Substitutions in a minibinder against an ArsR family transcriptional regulator

The binder covers a surface of an ArsR family transcriptional regulator where a helix rich in acidic side chains lies beside strands bearing tryptophans. The binder itself is a helical minibinder of 80 residues. All structures and binding changes here are computed, and none is confirmed by measurement.

Target sequence: MSNNNSMIQPLELFKVLSDPTRLKIFQILYNKESRCVGELVEILDQPQPTISRHLNHLKKLGILNCVRDGTWMWYEVANDLPEWCQNILDITYKQVSSKEKAILKSA

Starting binder: SDDEFMTEEDREVFRRRRSRPYRRFGKMLRRLYRLYKRGLISREQLVRRLGRFVRHLEQEDPEFARLVRRIAERILRLTQ

This is the structural model for those sequences.
């Protein structure tokens, strides 16, 4: 039996990605990047409760995983997303310019 | 330079902490300082963002947060 997050539906994916902050979180974490909450808060310059709420939304939908490493909790894009979902995310990420991608990851 | 707020003792602490985020934390401090020096953020924004970062670290690694607070205070003195 699959867990409760095994099957995201298309409407749910598009709804969650239609928020500017959640879209930027995805862009920062794409390609096996991981970040803790404090890093995301500073990169995005938003309050920690706001960022934490967005991260919880993405985690509950199975788009992000949260992993403990030492004293830190790390967020990363889930590695078990359905192929259709992965394809949409990949195409979406490719629309971000190479210069903008470097700026987001270097921050 | 972009890291005049760092002492050699500070750099040594960051070097000894090999877990993934600590190196990036040093880069974040340097970036905030650079943004202020270039006029891209105000002093009010610098104070707010440094304070928020320190408060986050206090929740996750209080010992390291004490170091970063001292560094943040030094940055603020250099930018008065």
């Amino acid at each position: 039996m699959s867990n409760n997050n095994s099957m995201i539906q298309p409407l749910e994916l598009f709804k969650v990605l239609s928020d500017p902050t959640r879209l930027k979180i995805f862009q920062i974490l794409y390609n096996k990047e991981s970040r803790c909450v404090g890093e995301l808060v500073e990169i995005l310059d938003q309050p920690q409760p706001t960022i934490s709420r967005h991260l919880n939304h993405l985690k509950k939908l199975g788009i992000l995983n949260c992993v403990r490493d030492g004293t830190w909790m790390w967020y990363e894009v889930a590695n078990d997303l359905p192929e259709w979902c992965q394809n949409i995310l990949d195409i979406t990420y490719k629309q971000v310019s190479s210069k903008e991608k470097a700026i987001l990851k270097s921050a | 330079s972009d890291d005049e707020f760092m002492t050699e003792e500070d750099r040594e602490v960051f070097r000894r902490r090999r877990s993934r985020p600590y190196r990036r934390f040093g880069k974040m401090l340097r970036r905030l300082y650079r943004l202020y020096k270039r006029g891209l953020i105000s002093r009010e924004q610098l104070v707010r963002r440094l304070g928020r970062f320190v408060r986050h670290l206090e929740q996750e690694d209080p010992e390291f947060a004490r170091l970063v607070r001292r560094i943040a205070e030094r940055i603020l003195r250099l930018t008065q």

At the start, the binder's second helix sets R20, P21, Y22, R24 and F25 against the target's W72 and W74, with R24 also pairing with target E39. Its third helix offers R48, R49 and R52 to the target's acidic E42 and D45, and rests H56 on target V37 and G38. Each trial alters the reference, meaning the best design so far, and is compared with it.

May I ask whether M to S at position 28, with R to K at position 48, is bad news for binding? Yes, it is predicted to be very bad news. In the reference, binder M28 lies against target E39 and E42, and binder R48 forms a salt bridge with target D45. The variant cannot be placed reliably. Serine may be too small to fill methionine's space, though either substitution could be responsible.

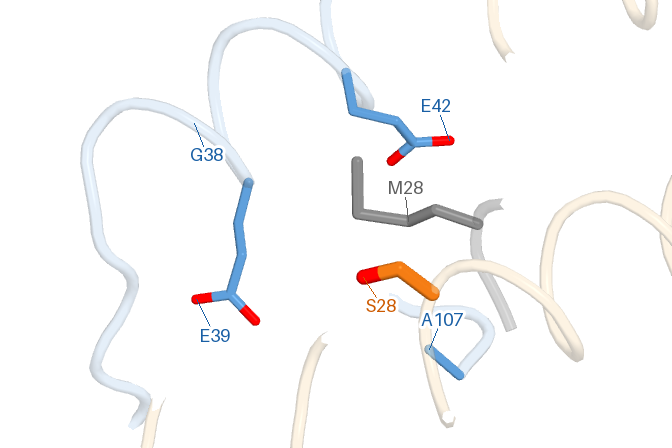
M to S at position 28 near target G38, E39 and E42, with the old side chain gray, the new one orange and target residues blue. Throughout, dashed lines are the polar contacts of just the one model drawn; the text follows the consensus of the predictions, so the two can differ.

Would Y to H at position 22, with L to I at position 32, likely compromise the binder's hold? Unlikely; the predicted hold stays about the same, and the reference stands. Binder H22 gives up tyrosine's hydrogen bond and packing with target W72, while I32 still meets target E42. New contacts, from binder R31 to target E42 and binder D61 to target W72, may compensate.

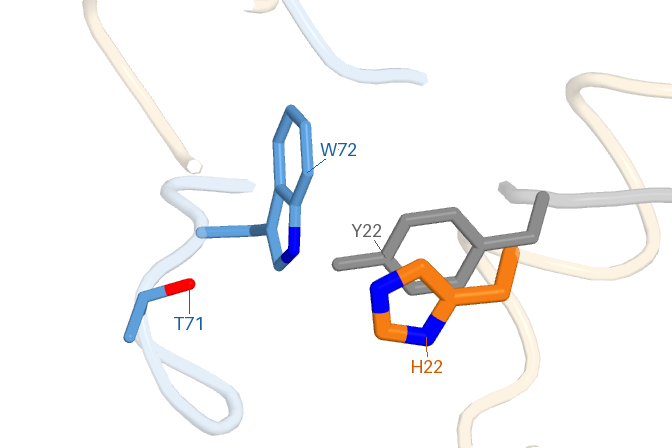
Y to H at position 22, beside target T71 and W72.

Is F to T at position 25, with R to Y at position 49, an upgrade? No, it is a large predicted downgrade, with no dependable binding pose. In the reference, binder F25 covers target C36, E39 and W72, and binder R49 pairs with target E42 and D45. Removing both a broad ring and a positive charge plausibly weakens both parts of the interface.

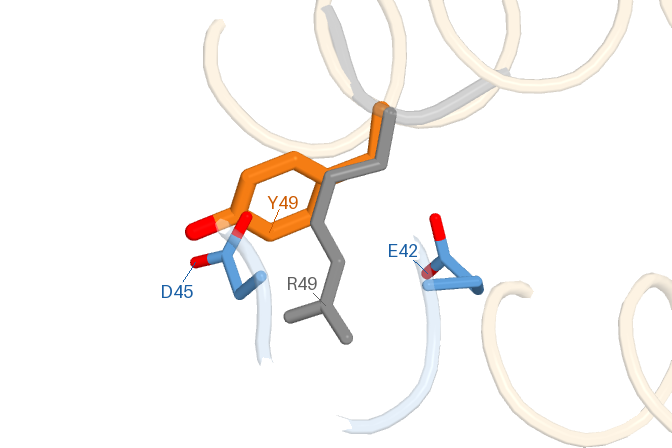
R to Y at position 49, beside target E42 and D45.

Is the binder worse than the reference after P to M at position 21 and R to N at position 48? Yes, it is predicted to bind worse, and its placement becomes uncertain. Binder P21 ordinarily nestles against target W72 and W74. Flexible methionine may fit those rings less neatly, and neutral asparagine cannot reproduce binder R48's salt bridge to target D45.

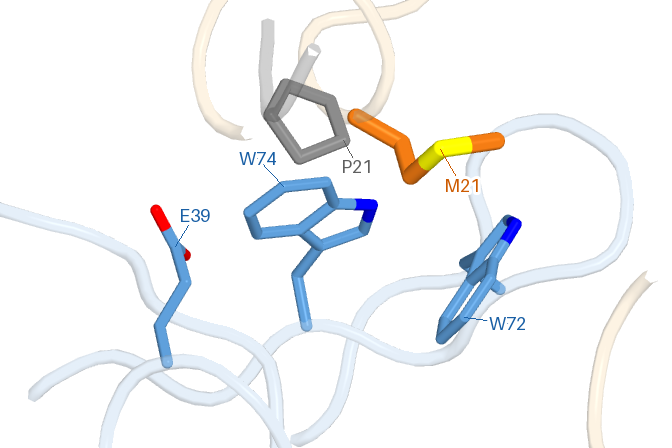
P to M at position 21, with target E39, W72 and W74.

What, in short, does Y to P at position 22 do to binding? Predicted binding is essentially unaltered, so the reference stays. Proline loses the hydrogen bond to target W72 but touches target E39, W72 and W74. Other contacts shift, with binder R20 and R24 losing hydrogen bonds to target S34 and binder E60 gaining one with target T71. The tyrosine appears dispensable.

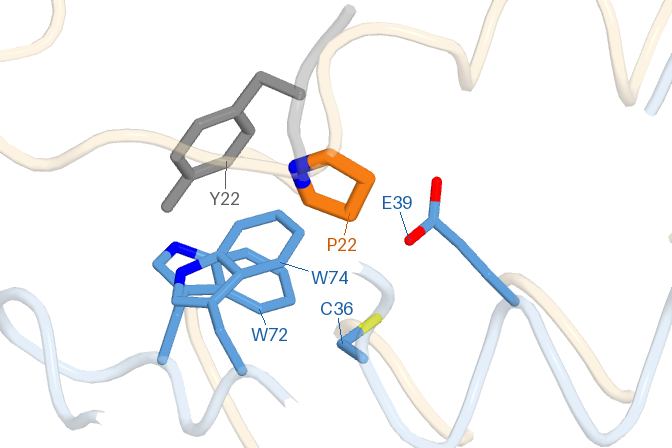
Y to P at position 22, with target C36, E39, W72 and W74.

Might I ask whether R to Y at position 52, with H to Y at position 56, is bad news? No, it is good news for predicted binding, and this variant becomes the reference. Binder Y52 trades salt bridges with target E42 and D45 for packing along target V41, D45, Q46 and P47. Binder Y56 loses histidine's hydrogen bonds but lies against target V37, G38 and Q48 and now reaches W72. Broader packing may explain the gain, which belongs to the pair.

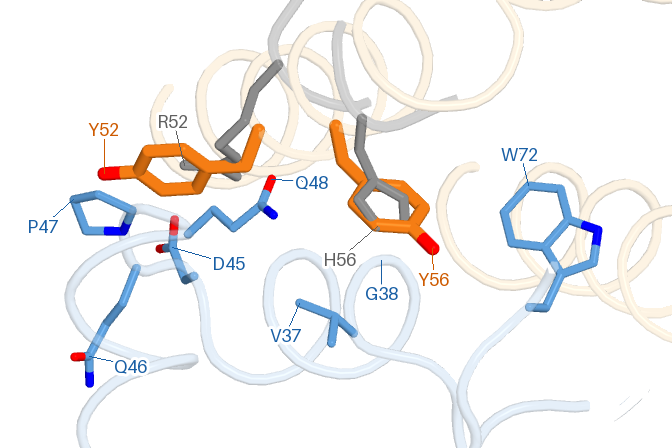
R to Y at position 52 and H to Y at position 56, with target V37, G38, D45, P47, Q48 and W72.

Would R to P at position 20, with E to R at position 60, likely loosen the hold? Yes, the predicted hold weakens. Binder R20 rests on target W74, whereas proline there finds no lasting contact. Binder R60 keeps glutamate's contact with target W72 and adds T71. Lost packing on W74 is a plausible cause, although the charge reversal may also matter.

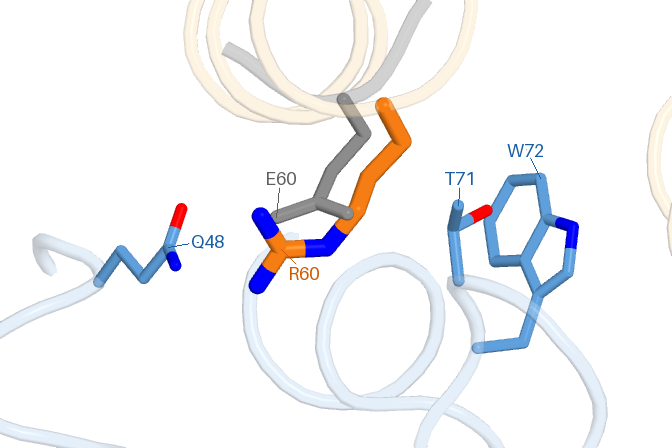
E to R at position 60, with target Q48, T71 and W72.

Is Y to T at position 56, with E to Q at position 60, an upgrade? No, it is a predicted downgrade. Binder T56 still touches target V37, G38 and Q48 but falls short of W72, while binder Q60 meets that tryptophan as glutamate does. This suggests that the shorter reach at position 56 is costly, without proving it.

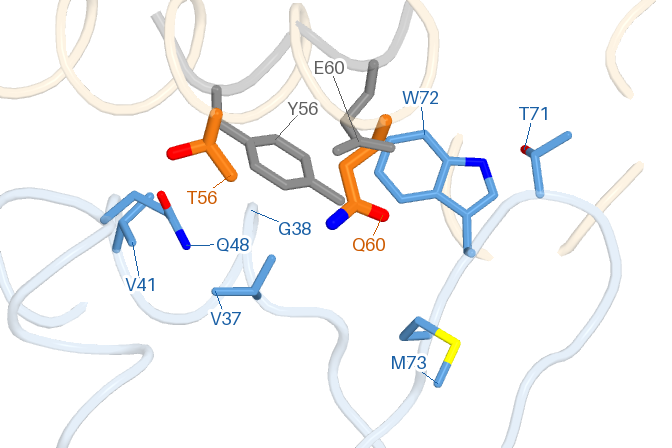
Y to T at position 56 and E to Q at position 60, with target V37, G38, Q48 and W72.

Does the binder fare worse than the reference after Q to H at position 45 and Q to N at position 59? Yes, it is predicted to bind far worse, and no trustworthy pose emerges. In the reference, binder Q45 only grazes target D45, and binder Q59 only grazes target Q48. Such faint contacts do not explain the loss.

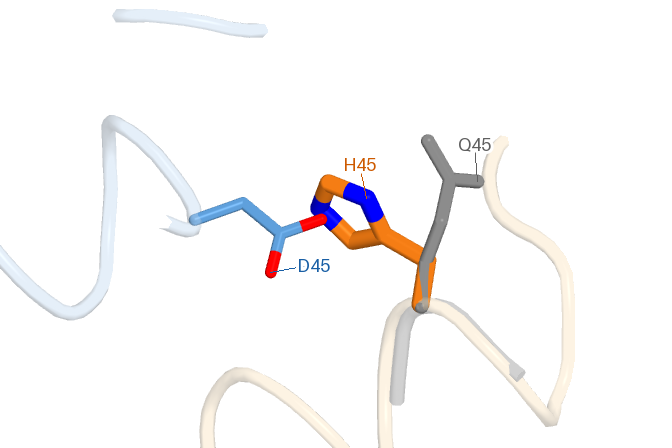
Q to H at binder position 45, beside target D45.

What is the binding consequence of R to K at position 24 with R to W at position 31? Predicted binding is greatly reduced, leaving the complex unresolved. Binder R24 ordinarily pairs with target E39, hydrogen bonds to the backbone of target S34 and leans on target W74, despite the target's positive R35 nearby. Lysine may not span these partners as arginine's flat, branched tip does. Tryptophan may also be too bulky where binder R31 meets target S106.

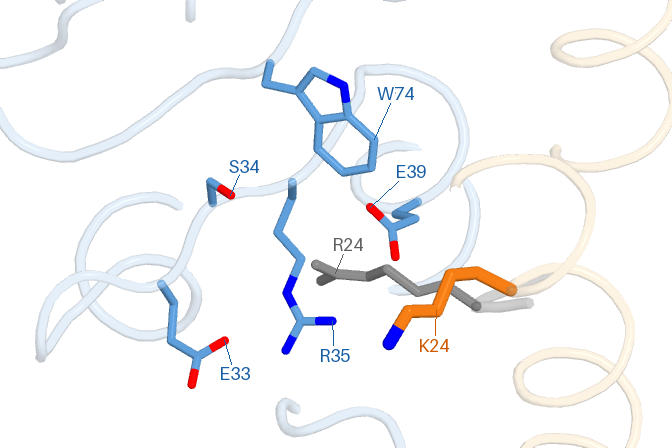
R to K at position 24, with target S34, R35, E39 and W74.

If you don't mind my asking, is Y to V at position 22, with R to W at position 31, bad news? Yes, predicted binding falls sharply, with no clear docking arrangement. In the reference, binder Y22 touches target W72 and binder R31 touches target S106. Position 22 accepts histidine and proline in the starting design, so suspicion falls on the tryptophan, though it is not tested alone.

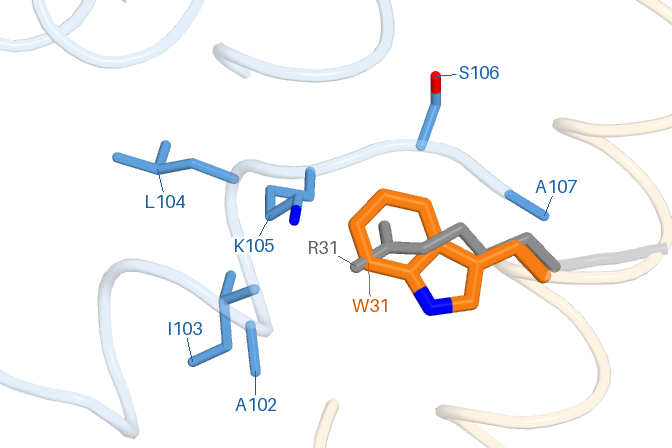
R to W at position 31, near target K105, S106 and A107.

Would R to E at position 49, with Q to Y at position 59, likely compromise the hold? Yes, severely, according to a prediction that yields no reliable pose. Binder R49 ordinarily grips target E42 by a salt bridge and a backbone hydrogen bond, and also touches target I43 and D45. Glutamate would probably be repelled by this acidic patch. Binder Q59 hardly meets target Q48, but its replacement may contribute.

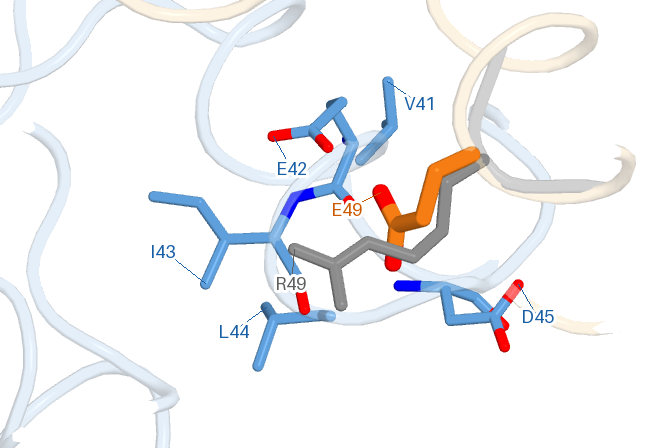
R to E at position 49, with target E42, I43 and D45.

Does F to K at position 53, with Q to I at position 59, count as an upgrade? No, it is a steep predicted downgrade, and the binder's position is uncertain. Binder F53 lies against target G38 and E42 in the reference. Lysine might seem suited to an acidic neighbour, but this spot may need nonpolar bulk instead. Replacing binder Q59, at the fringe near target Q48, clouds that inference.

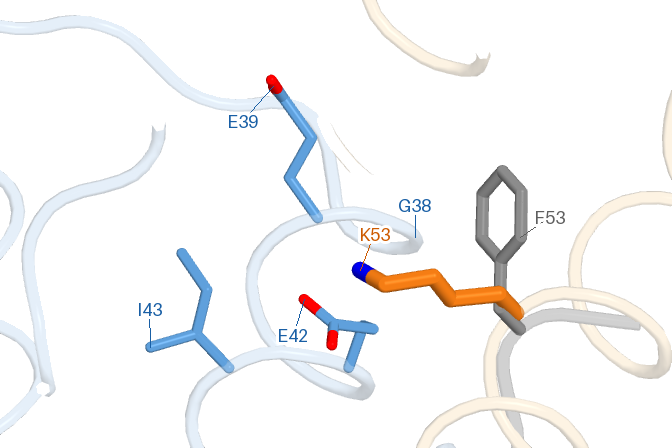
F to K at position 53, with target G38, E39, E42 and I43.

Is this a worse binder than the reference after P to S at position 21 and R to Y at position 49? Yes, it is expected to bind far worse, and its contacts cannot be assigned. Serine offers less nonpolar surface than proline to target W72 and W74, and tyrosine cannot keep arginine's salt bridge to target E42. Either loss could matter.

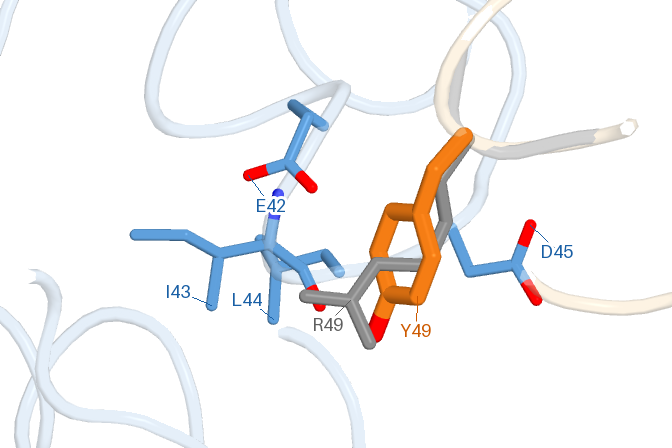
R to Y at position 49, with target E42, I43, L44 and D45.

How would one summarise the effect of Y to R at position 52 with F to M at position 53? Predicted binding is enhanced, and both substitutions enter the reference. Binder R52 gives up tyrosine's contacts with target Q46 and P47 and regains salt bridges to target E42 and D45. Binder M53 stays on target E42 but leaves G38, which binder F25 now touches. Restored charge pairing and a more adaptable neighbour may work together.

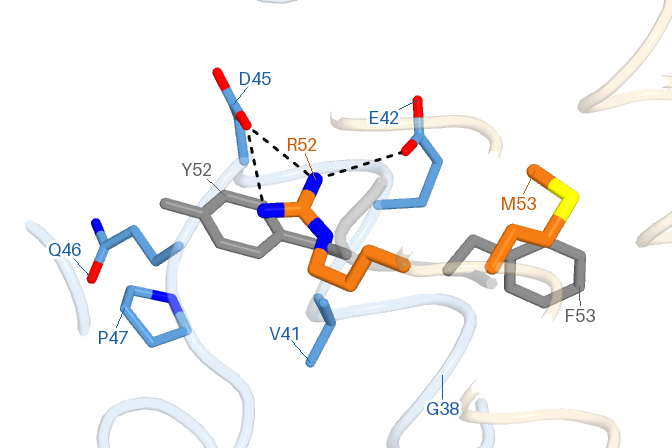
Y to R at position 52 and F to M at position 53, with target G38, V41, E42 and D45.

May I ask whether Y to M at position 56 is bad news for binding? Yes, the predicted loss is large. In the current reference, binder Y56 contacts target C36, V37, G38, Q48 and W72 and hydrogen bonds to the G38 backbone. Methionine touches only target G38, V41 and Q48, and binder R24 also loses its hydrogen bond to target S34. This lone substitution points to the value of tyrosine's broad ring and hydrogen bonding.

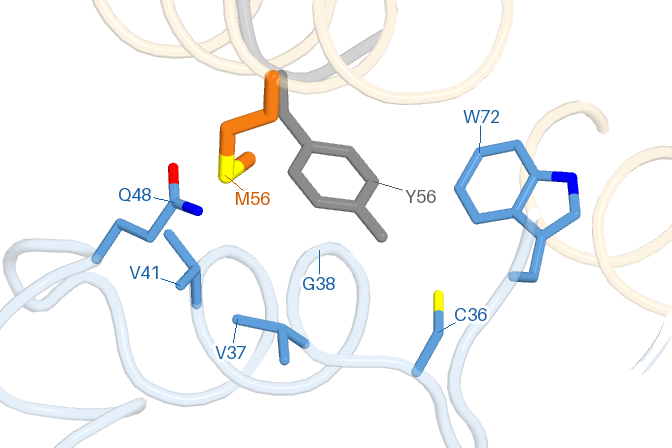
Y to M at position 56, with target C36, V37, G38, V41, Q48 and W72.

Would L to F at position 32, with R to K at position 52, likely weaken the hold? Yes, the predicted hold is far weaker. Binder F32 touches target E42 as leucine does. Binder K52 keeps the salt bridge to target D45 but loses arginine's bridge to E42 and its packing, and binder R49 no longer packs against target E42. Positive charge alone seems insufficient, although the larger ring at position 32 may share the blame.

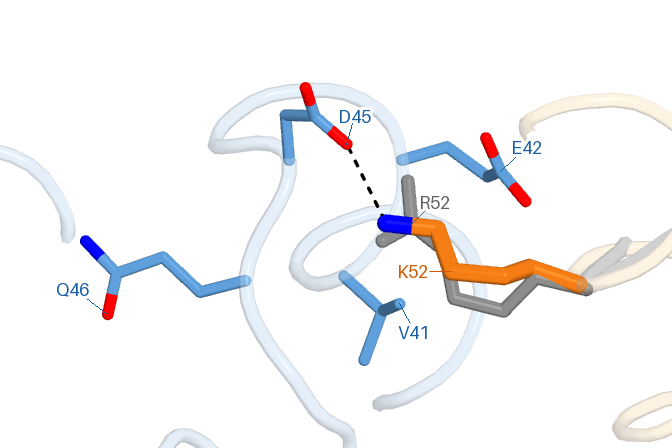
R to K at position 52, with target V41, E42, D45 and Q46.

Is F to H at position 25, with Y to R at position 56, an upgrade? No, it is a major predicted downgrade, without a convincing pose. Binder F25 and Y56 both lie against target C36, G38 and W72 in the reference. Glycine leaves the target backbone open to large flat rings, and a smaller polar histidine and a charged arginine probably cover it poorly.

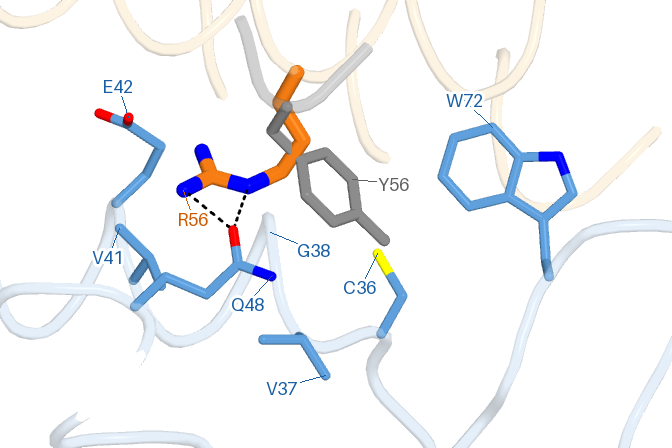
Y to R at position 56, with target C36, V37, G38, Q48 and W72.

Is the binder worse than the reference after F to L at position 64? No, it is predicted to bind far better, and it becomes the reference. Binder F64, in the fourth helix, makes no persistent target contact, whereas L64 settles against target W72. Binder M28 also shifts from target E39 to I43, and binder R31 gains a salt bridge to target E42. The smaller, branched side chain may let the helices seat more closely.

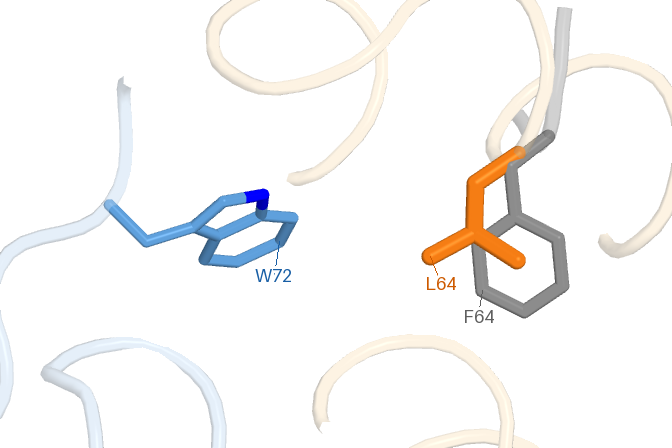
F to L at position 64, beside target W72.

The best design overall carries F to M at position 53, H to Y at position 56 and F to L at position 64, with position 52 back at its original arginine. It is predicted to bind far better than the start, and its interface is modelled with confidence.

Final binder: SDDEFMTEEDREVFRRRRSRPYRRFGKMLRRLYRLYKRGLISREQLVRRLGRMVRYLEQEDPELARLVRRIAERILRLTQ

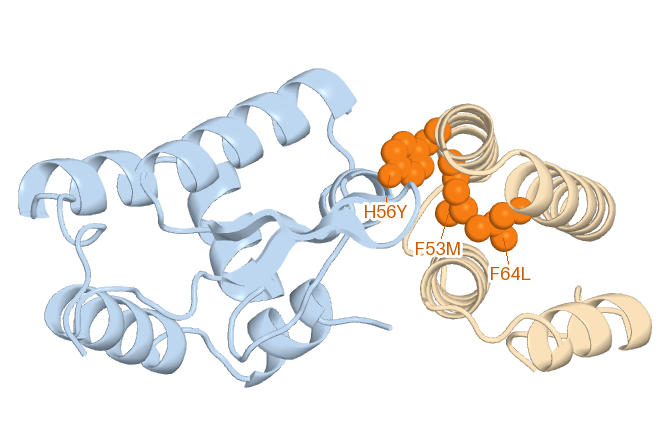
The whole final complex, with the target pale blue, the binder pale orange and side chains that differ from the start as orange spheres.

The predictions favor a binder that surrounds target W72 and covers the neighbouring helix around G38. The clearest evidence comes from single substitutions, which favor tyrosine over methionine at binder position 56 and leucine over phenylalanine at position 64. Proline at 21, phenylalanine at 25 and methionines at 28 and 53 complete the packing, though their support comes from paired substitutions. Position 22 appears more forgiving.

The predictions also favor arginines facing the target's acids, with binder R24 at target E39, binder R31 at target E42, and binder R48, R49 and R52 along target E42 and D45. Binder R20 adds contacts with target D69 and W74. Variants that put lysine in place of an arginine, remove the positive charge at position 49, place tryptophan at 31, make the packing positions more polar or replace Q59 all fare worse in prediction. Each of those substitutions comes with a second one, so they are best treated as risks to avoid whose individual costs remain uncertain.